# Mutations in an Antibody Fv against a Bacterial Response Regulator

The target is a two component transcriptional regulator of the winged helix family from Candidatus Woesebacteria; the sequence shown may be one domain of it.

Target: MKKVLVVDDDPDLQKIYSEKLTASGYETLLAPDATQALYLAKNNKPDLILLDIMLPPGANGFDVYEELQKDDDLKNIPVIVFTNLDTEKDMAEQMGIKDYIIKAELTPAQIVERVKEKIGS

Starting antibody Fv, VH and VL, each chain numbered sequentially: VH: QVKLVQSGAEVKKPGASVKVSCKASGYIFQVSAHAWVRQAPGQGLEWIGEIDLFYRTINYAQKFQGRATMTADTSTSTVYMELSSLRSEDTAVYYCARERKIAVAMEVWGQGTTVTVSS VL: DIQMTQSPSSLSASVGDRVTITCQASQDIDDYLNWYQQKPGKAPKLLIYYADTLESGVPSRFSGSGSGTDYTFTISSLQPEDIATYYCQQHEDYPITFGGGTKVEIK

Computed backbone of the complex, before any changes:
Amino acid sequence: MKKVLVVDDDPDLQKIYSEKLTASGYETLLAPDATQALYLAKNNKPDLILLDIMLPPGANGFDVYEELQKDDDLKNIPVIVFTNLDTEKDMAEQMGIKDYIIKAELTPAQIVERVKEKIGS
Amino acid sequence: QVKLVQSGAEVKKPGASVKVSCKASGYIFQVSAHAWVRQAPGQGLEWIGEIDLFYRTINYAQKFQGRATMTADTSTSTVYMELSSLRSEDTAVYYCARERKIAVAMEVWGQGTTVTVSS
Amino acid sequence: DIQMTQSPSSLSASVGDRVTITCQASQDIDDYLNWYQQKPGKAPKLLIYYADTLESGVPSRFSGSGSGTDYTFTISSLQPEDIATYYCQQHEDYPITFGGGTKVEIK
């Protein structure tokens, strides 16, 4: 069973995406902040990470991405950047992040389809 | 390559102000955080504060609150630290550093700027 | 403020010796502790973060351990290039604070 790590500080959004991903046959891991995201990534080696950029307080999602790139075991895990802010898309592209979703533009079902396109079922 | 280049040495009289610059290159400046740390001659490291450019927050050590001012210019990728009402005990090497926010570690340091306060 | 008590303040050891430096926090810092090396006339250099994780490119003779309030930095076999002052730094709470430093010399 493929694993998806969802990194988002909003517990309601975590629940919505977790339920949709689980219903689609994925094991779902939930991290509310950058520290838990890296802990779960290291210990579980997920097949994909859904990464929100706004993770106050402390580190942001770009910090998480940089740490993933520094780890030889984690740098090749597909990352889909996932946020409410269009301005973060340009920053993501400058960092070489190719897969960017603005949450308000896609339904939860459409986001699950993006996960399926990246890693299958 | 990640690099921080600081402005040159300064000699100041008591009561003056100094503004040290720190020019960044080799990373995405506007999503990063930077710290300022000083070291008086023969002494240890003293944290002055940090500026987080992504969340737009600034934290100062209480000792420097009201005297230190941190700013940034994203168009030139430069952070600044200004220290006012200088005293002889402010004589130190002033370092800027890029913070790795995950560990709040100062992973890349500037070369340091010597500030001498003498009457 | 979280006070960091670092000991010893200085030490001398021979090449090949095991060197141990300790850092004690005034409260639990939950492994939010970093170690730096500063050679004379140079900026500090990050060696270890999260108490025990080596920064990329740092020789394996350097290590960190500890938990809670008590942390240890070890050089397993001291080399001539390890002459420096070493600092711990906590990041559990603001303000960020450093230990007083440990000057390591070769005899």
């Amino acid at each position: 069973m493929k694993k998806v790590l969802v990194v988002d500080d909003d517990p309601d959004l975590q629940k919505i995406y977790s339920e949709k991903l689980t219903a689609s046959g994925y094991e779902t891991l939930l991290a509310p902040d950058a520290t838990q995201a890296l802990y779960l990534a290291k210990n579980n080696k997920p097949d994909l990470i859904l990464l929100d950029i706004m993770l106050p307080p402390g580190a942001n999602g770009f910090d998480v991405y940089e740490e993933l790139q520094k780890d030889d075991d984690l740098k090749n895990i597909p990352v889909i950047v996932f946020t409410n802010l269009d301005t973060e898309k340009d920053m993501a592209e400058q960092m070489g992040i190719k897969d960017y979703i603005i949450k308000a533009e896609l339904t939860p079902a459409q986001i699950v389809e993006r996960v399926k396109e990246k890693i299958g079922s | 390559q990640v690099k921080l280049v600081q402005s040159g040495a300064e000699v100041k009289k008591p009561g003056a102000s100094v503004k040290v610059s720190c020019k960044a290159s080799g990373y995405i400046f506007q999503v990063s955080a930077h710290a300022w740390v000083r070291q008086a001659p023969g002494q240890g490291l003293e944290w002055i504060g940090e500026i987080d450019l992504f969340y737009r927050t600034i934290n100062y050590a209480q000792k420097f609150q009201g005297r230190a001012t941190m700013t940034a210019d994203t168009s030139t990728s430069t952070v600044y630290m200004e220290l006012s009402s200088l005293r002889s005990e402010d004589t130190a090497v002033y370092y800027c550093a890029r913070e790795r926010k995950i560990a709040v570690a100062m992973e890349v340091w500037g070369q340091g700027t010597t500030v001498t306060v003498s009457s | 403020d979280i006070q960091m008590t670092q000991s010893p303040s200085s030490l001398s050891a021979s090449v090949g010796d095991r060197v141990t430096i300790t850092c004690q926090a005034s409260q639990d810092i939950d492994d939010y502790l970093n170690w730096y090396q500063q050679k004379p006339g140079k900026a500090p250099k990050l060696l270890i973060y999260y108490a025990d994780t080596l920064e990329s490119g740092v020789p394996s003779r350097f290590s960190g351990s500890g938990s809670g309030t008590d942390y240890t930095f070890t050089i397993s076999s001291l080399q001539p290039e390890d002459i420096a002052t070493y600092y711990c730094q906590q990041h559990e709470d603001y303000p960020i604070t450093f230990g007083g430093g440990t000057k390591v010399e070769i005899k």

Every structure and every effect described here was computed with a structure prediction model that judged the interface, and none has been confirmed by experiment.

## VH Phe54Trp/Arg98Ser

Relative to the parent, here the starting design, Phe54Trp/Arg98Ser was predicted to make the interaction with the target much weaker, so the parent was kept. In the parent, Phe54 in CDR-H2 packed against target Ile53, Met54, Asn60, Phe62, Glu88 and Met91, while Arg98 in CDR-H3 formed a salt bridge with target Glu66. The model could not place either new side chain with confidence. Serine carries no charge and could not have kept the salt bridge, which may have contributed, but the pair cannot be separated.

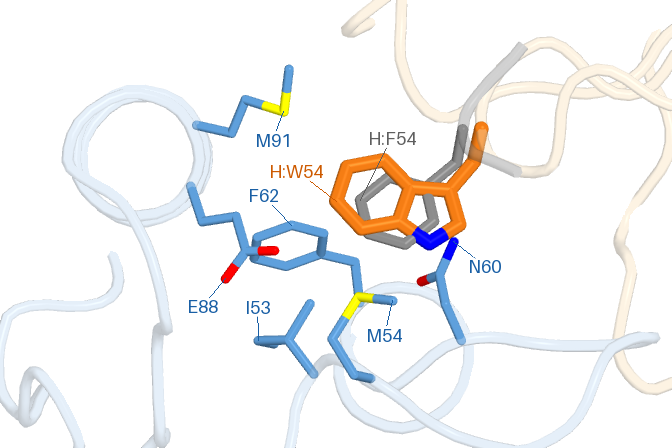
Close-up of VH Phe54Trp, with the old side chain in gray, the new one in orange and target residues Ile53, Met54, Asn60, Phe62, Glu88 and Met91 in blue. The close-ups each come from a single predicted structure, whose polar contacts are dashed; the discussion ignores those that don't recur across predictions.

## VH Asp52Ser

Predicted binding by the Asp52Ser candidate trailed that of the parent by a wide margin, and the mutation was dropped. Asp52 lies in CDR-H2, where it made only marginal contact with target Gly58. No reliable placement emerged for Ser52. So large a loss from a residue that touched the target so little is not explained by the contacts. The mutation did remove a negative charge, and that charge may matter in some way other than direct contact.

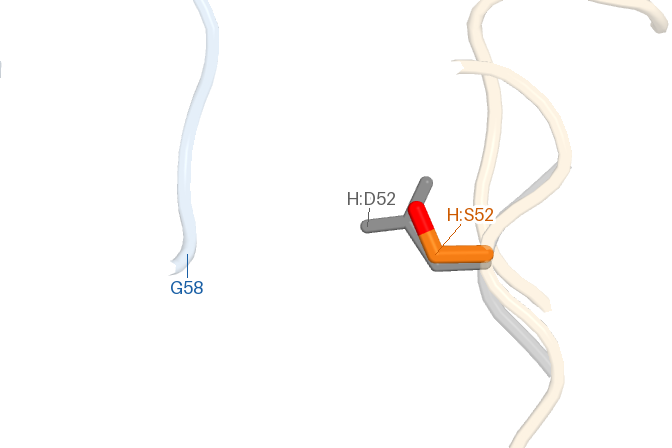
Close-up of VH Asp52Ser, with target residue Gly58 drawn.

## VH Val104Ile

Val104Ile was examined next, and predicted binding to the target was essentially unaffected by it. The parent therefore stood. Residue 104 is in CDR-H3 but had no lasting contact with the target, either as valine or as isoleucine. The two side chains are both nonpolar and differ little in size, which probably explains why so little changed.

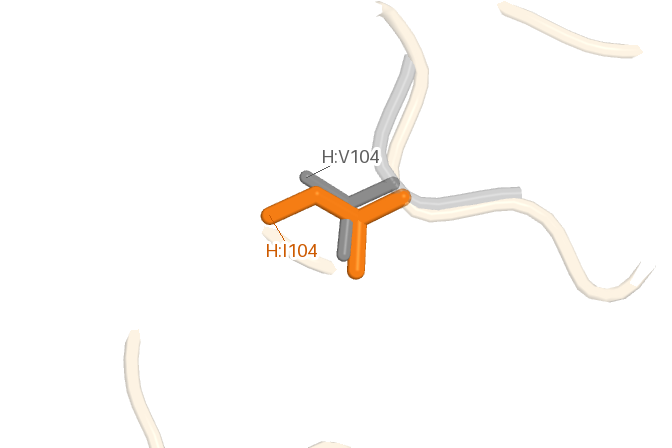
Close-up of VH Val104Ile, where no target residue is close enough to be drawn.

## VH Tyr55Asp/Arg98Leu/Ile102Arg

From what the model says, Tyr55Asp/Arg98Leu/Ile102Arg likely diminished binding, and by a large amount; the parent was retained. Tyr55 in CDR-H2 had packed on target Met54, Pro56 and Asn60, and its side chain had hydrogen-bonded to the backbone of target Leu55 and Ala59. In CDR-H3, Arg98 had paired with target Glu66, and Ile102 had packed on target Leu38, Ala59, Asp63 and Glu67. None of the three replacements could be positioned with confidence. Each one changed the character of its side chain: an aromatic became an acid, a charged residue became nonpolar, and a nonpolar one became charged. That may explain the loss, though not how it was shared among them.

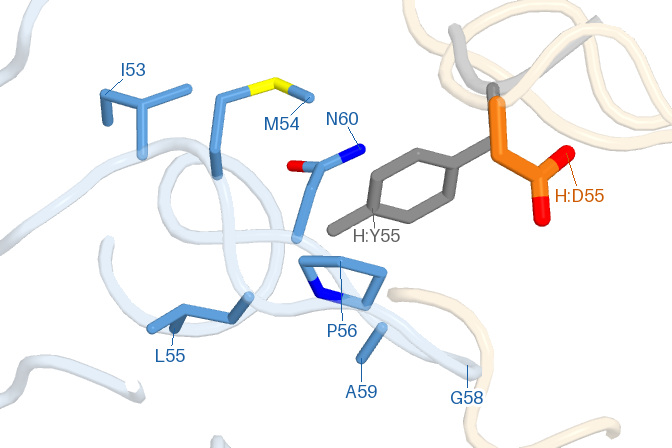
Close-up of VH Tyr55Asp, with the variant laid onto the earlier design's pose and target residues Ile53, Met54, Leu55, Pro56, Gly58, Ala59 and Asn60 drawn.

## VH Tyr55Leu/Arg100Ala

In the Tyr55Leu/Arg100Ala candidate, recognition of the target was predicted to be far poorer than in the parent, which remained in place. Arg100, in CDR-H3, had packed on target Glu67 and formed a salt bridge with it, despite having the like charge of target Lys70 nearby. Tyr55 had made the packing and hydrogen-bonding contacts described above. The variant's contacts could not be assigned reliably. Leucine cannot hydrogen-bond through its side chain and alanine has no charge, so both polar interactions were probably forfeited, but their separate costs are unknown.

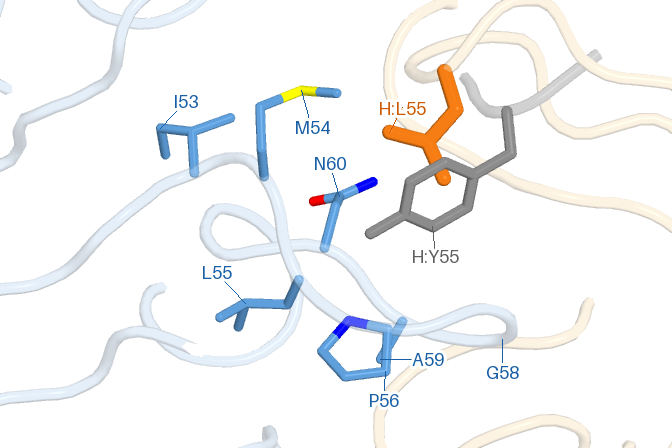
Close-up of VH Tyr55Leu, with target residues Ile53, Met54, Leu55, Pro56, Gly58, Ala59 and Asn60 drawn.

## VH Phe54Thr/Lys101Asn

With Phe54Thr/Lys101Asn, binding was predicted to weaken greatly, and neither mutation was carried forward. Phe54 had packed across six target residues, including Phe62 and Met91. Lys101 in CDR-H3 had packed on target Gly58, Ala59 and Asp63. The modelled positions of Thr54 and Asn101 were too uncertain to interpret. Threonine is much smaller than phenylalanine and has no ring, so a loss of packing is a plausible cause, although Lys101Asn may have contributed as well.

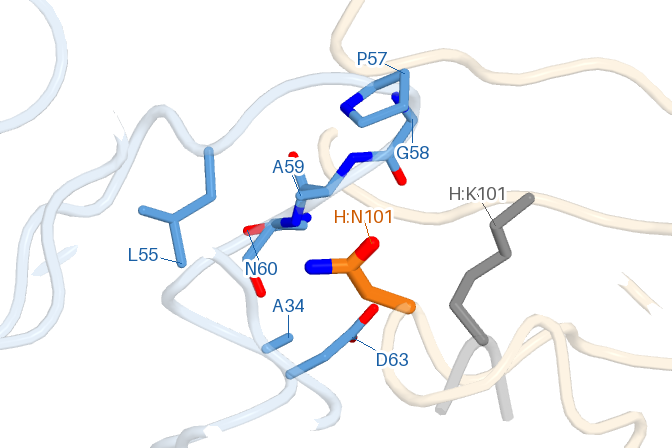
Close-up of VH Lys101Asn, with target residues Ala34, Leu55, Pro57, Gly58, Ala59, Asn60 and Asp63 drawn.

## VH Val31Tyr/VH Ile102Val/VL Tyr50Gln

Relative to the parent, Val31Tyr/Ile102Val in VH with Tyr50Gln in VL was predicted to make the interaction weaker, and the parent was kept. In CDR-H1, the backbone of Val31 had hydrogen-bonded to target Asn60, and its side chain had packed on target Phe62 and Met91; Tyr31 kept only the Met91 contact. In CDR-H3, Val102 retained Leu38, Asp63 and Glu67 but lost Ala59. In CDR-L2, Gln50 gave up a slight contact with target Thr35. The larger tyrosine may have fitted poorly at position 31, where most of the contact was lost, but the three mutations were not tested apart.

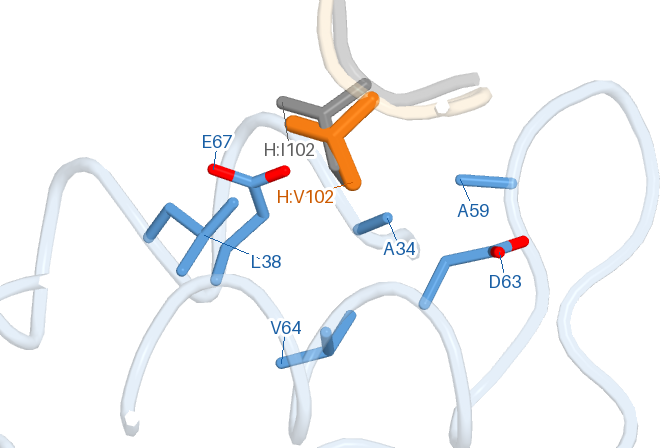
Close-up of VH Ile102Val, with target residues Ala34, Leu38, Ala59, Asp63, Val64 and Glu67 drawn.

## VH Gln30His/Phe54Gln/Tyr55Gln

Predicted binding by the Gln30His/Phe54Gln/Tyr55Gln candidate fell far behind that of the parent, which was left unchanged. Gln30 in CDR-H1 had packed on target Met91, next to the broader contacts of Phe54 and Tyr55. No dependable placement was obtained for any of the three new residues. Two neighboring aromatic rings were replaced by polar, non-aromatic side chains, which probably suited the nonpolar part of this surface less well, though the effect of Gln30His remains unknown.

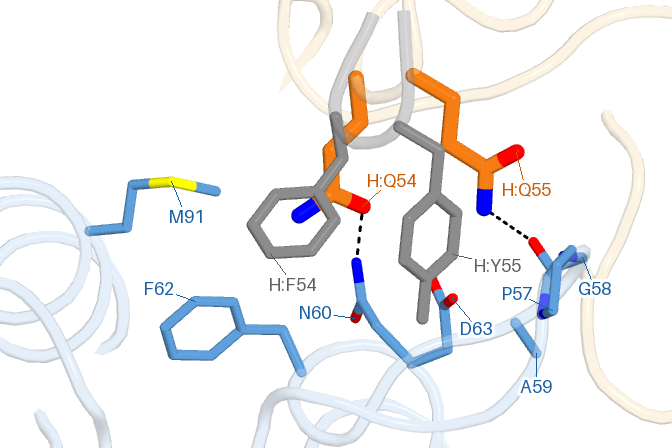
Close-up of VH Phe54Gln/Tyr55Gln, with target residues Pro57, Gly58, Ala59, Asn60, Phe62, Asp63 and Met91 drawn.

## VH Phe54Tyr/Arg98Tyr

Phe54Tyr/Arg98Tyr was examined next, and predicted binding to the target was greatly diminished by it. The parent was not replaced. Tyr54 preserved the aromatic ring and added a hydroxyl group, whereas Tyr98 removed the positive charge that had paired with target Glu66. The model gave no trustworthy position for either residue. The missing charge at position 98 is the more obvious chemical change, but the contribution of Phe54Tyr cannot be ruled out.

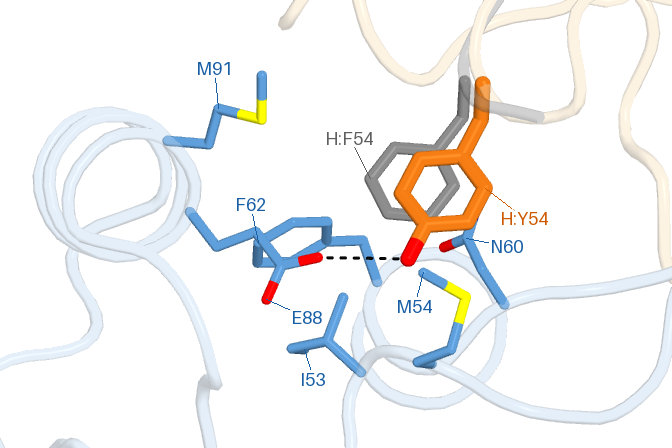
Close-up of VH Phe54Tyr, with target residues Ile53, Met54, Asn60, Phe62, Glu88 and Met91 drawn.

## VH Ile28Val/VH Ile102Val/VL Tyr32Arg

From what the model says, Ile28Val/Ile102Val in VH with Tyr32Arg in VL likely enhanced binding, and this candidate became the new parent. Val28 in CDR-H1 still packed on target Gln94 and Met95, as Ile28 had. Val102 kept Leu38, Asp63 and Glu67 and gave up Ala59. In CDR-L1, residue 32 had no steady target contact before or after. These contacts do not explain the predicted gain, and it cannot be assigned to any one mutation.

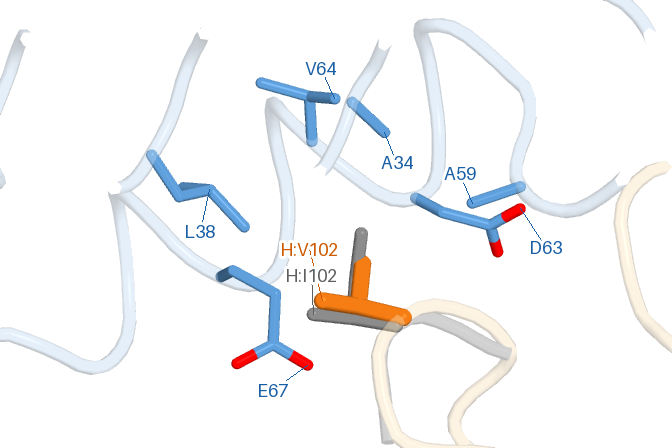
Close-up of VH Ile102Val, with target residues Ala34, Leu38, Ala59, Asp63, Val64 and Glu67 drawn.

## VH Ile58Thr

In the Ile58Thr candidate, recognition of the target was predicted to be about equal to that of the parent, so the mutation was not adopted. Residue 58 belongs to CDR-H2 but had no steady contact with the target in either form. Exchanging a nonpolar side chain for a smaller polar one probably mattered little because the position lay away from the interface.

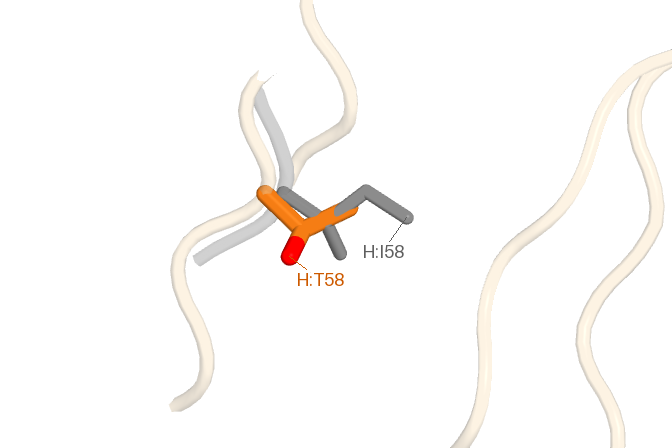
Close-up of VH Ile58Thr, where no target residue is close enough to be drawn.

## VH Met106Phe/VL His91Ala

With Met106Phe in VH and His91Ala in VL, binding was predicted to improve, and both mutations were carried into a new parent. Met106 is in CDR-H3 and His91 in CDR-L3. Neither position touched the target steadily before or after the change, so direct contacts do not account for the predicted gain. An indirect effect within the antibody is possible, but the prediction does not reveal one or show which mutation mattered.

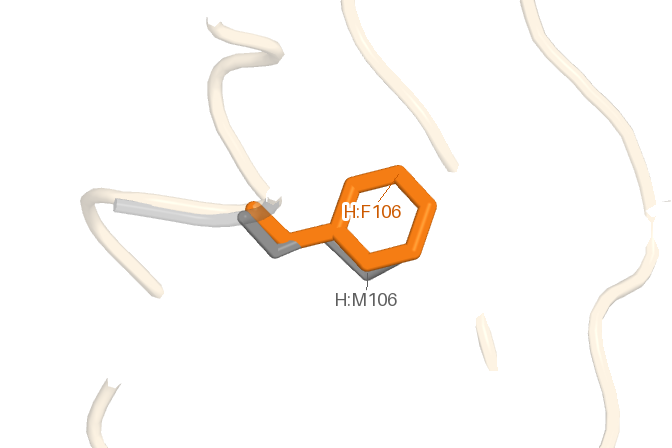
Close-up of VH Met106Phe, where no target residue is close enough to be drawn.

## VH Ala103Ile

Relative to the parent, Ala103Ile was predicted to make the interaction with the target stronger, and the candidate became the parent. Ala103, in CDR-H3, had no steady target contact, and Ile103 only grazed target Glu67. The clearer change was next door, where Val102 gained packing on target Ala34, Ala59 and Val64. The bulkier side chain at 103 may have favored a better placement of its neighbor. As the only mutation made, Ala103Ile can be credited with the predicted gain.

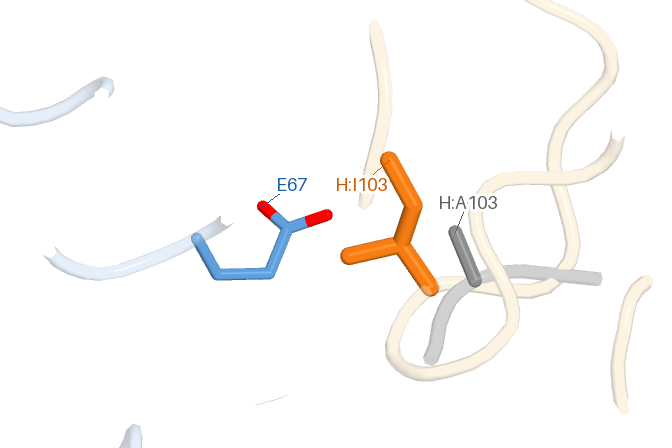
Close-up of VH Ala103Ile, with target residue Glu67 drawn.

## VH Arg100Lys/Lys101Gly/Val102Ser

Predicted binding by the Arg100Lys/Lys101Gly/Val102Ser candidate trailed that of the parent by a large margin, and all three mutations were discarded. In the parent, Arg100 formed a salt bridge with target Glu67, Lys101 packed on target Gly58, Ala59 and Asp63, and Val102 packed on target Ala34, Leu38, Ala59, Asp63, Val64 and Glu67. The new CDR-H3 contacts could not be modelled with confidence. Lys100 kept the positive charge, so the loss may owe more to the smaller side chains at 101 and 102, but that remains an inference.

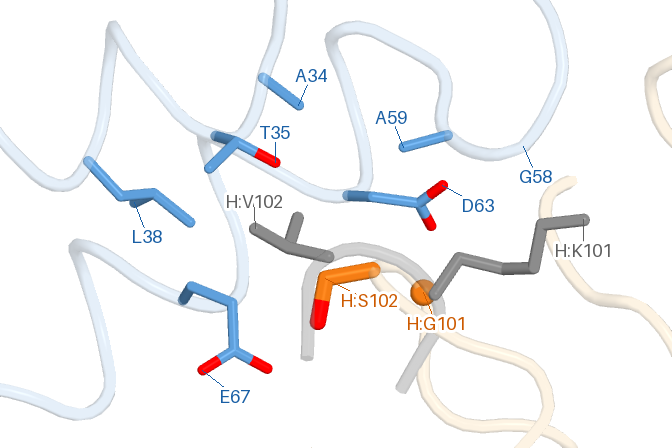
Close-up of VH Lys101Gly/Val102Ser, with target residues Ala34, Thr35, Leu38, Gly58, Ala59, Asp63 and Glu67 drawn.

## VH Val28Ile/Tyr55Ser/Arg100Tyr

Val28Ile/Tyr55Ser/Arg100Tyr was examined next, and predicted binding to the target was strongly diminished by it. The parent was retained. Val28Ile restored the starting residue, which had packed on the same two target residues as valine. Tyr55Ser replaced a large aromatic with a small polar side chain, and Arg100Tyr removed the charge that had paired with target Glu67. No new contact could be assigned securely. The last two mutations are the likelier causes, though they were not separated.

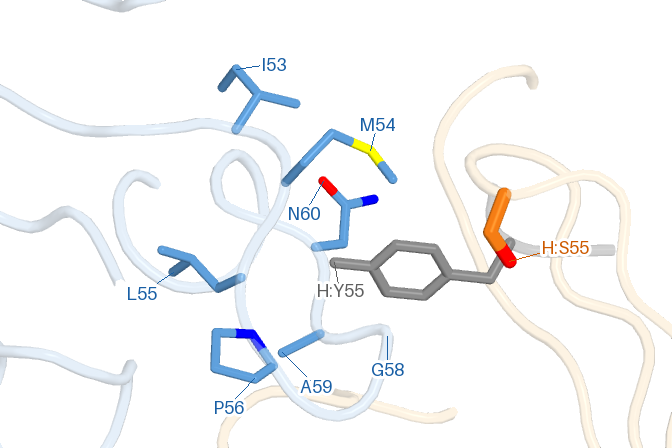
Close-up of VH Tyr55Ser, with target residues Ile53, Met54, Leu55, Pro56, Gly58, Ala59 and Asn60 drawn.

## VH Tyr55Lys

From what the model says, Tyr55Lys likely diminished binding, and the parent was kept. Here position 55 was changed alone. Tyr55 had packed on target Met54 and Asn60, with side-chain hydrogen bonds to the backbone of target Leu55 and Ala59. Lys55 instead hydrogen-bonded to the backbone of target Leu55, Pro57 and Gly58 and packed only on Gly58. The hydrogen bond from the Val31 backbone to target Asn60 also disappeared. Lysine has no aromatic ring, and its hydrogen bonds apparently did not make up for the lost packing.

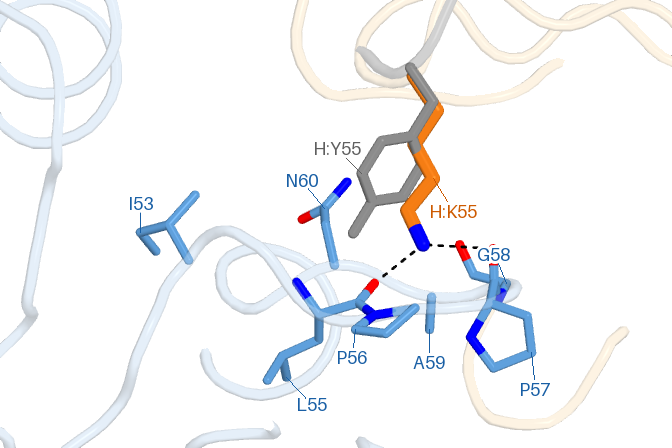
Close-up of VH Tyr55Lys, with target residues Ile53, Leu55, Pro56, Pro57, Gly58, Ala59 and Asn60 drawn.

## The Final Design

The best design overall was the Ala103Ile candidate, which also carried Ile28Val, Ile102Val and Met106Phe in VH and Tyr32Arg and His91Ala in VL. Its binding was predicted to be far better than that of the starting design.

Final design, VH and VL: VH: QVKLVQSGAEVKKPGASVKVSCKASGYVFQVSAHAWVRQAPGQGLEWIGEIDLFYRTINYAQKFQGRATMTADTSTSTVYMELSSLRSEDTAVYYCARERKVIVAFEVWGQGTTVTVSS VL: DIQMTQSPSSLSASVGDRVTITCQASQDIDDRLNWYQQKPGKAPKLLIYYADTLESGVPSRFSGSGSGTDYTFTISSLQPEDIATYYCQQAEDYPITFGGGTKVEIK

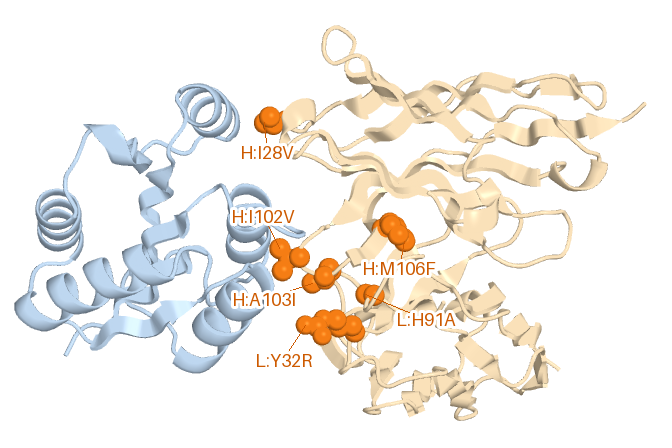
The whole final complex, with the target in pale blue, the binder in pale orange and the side chains that differ from the start shown as orange spheres.

## What This Target Wants from a Binder

The predictions favor a binder that works mainly through VH, combining aromatic and nonpolar packing with well-placed positive charge. In CDR-H2, they favor tyrosine at position 55, which both packs and hydrogen-bonds to the target's loop backbone. Lysine alone was predicted to be worse there, and aspartate, leucine, glutamine and serine all appeared in candidates predicted to fare far worse. Phenylalanine at 54 also seems worth keeping, since tryptophan, threonine, glutamine and tyrosine were all in candidates with poor predictions, though never alone. Asp52 deserves caution: its replacement by serine was predicted to be costly for reasons the contacts do not show.

In CDR-H3, the predictions favor arginine at 98 and 100, facing target Glu66 and Glu67. Every uncharged replacement at these positions came with a large predicted loss, but always alongside other mutations. Lys101 is best kept on similarly qualified evidence. Position 102 appears to want a nonpolar side chain: valine was carried by every design predicted to beat its parent, though also by one predicted to be weaker, while arginine and serine appeared only in candidates predicted to be much weaker. Isoleucine at 103 is the best-supported change, having been tested alone with a predicted gain.

In CDR-H1, valine at 28 is compatible with stronger predicted binding, and Val31 looks safer than tyrosine, although that comparison was not isolated. Positions 58 and 104 were predicted to tolerate the single changes tried. The predicted gains that came with changes at VH 106 and at VL 32 and 91 are a reminder that residues without steady target contact may still matter, even when the model does not show why.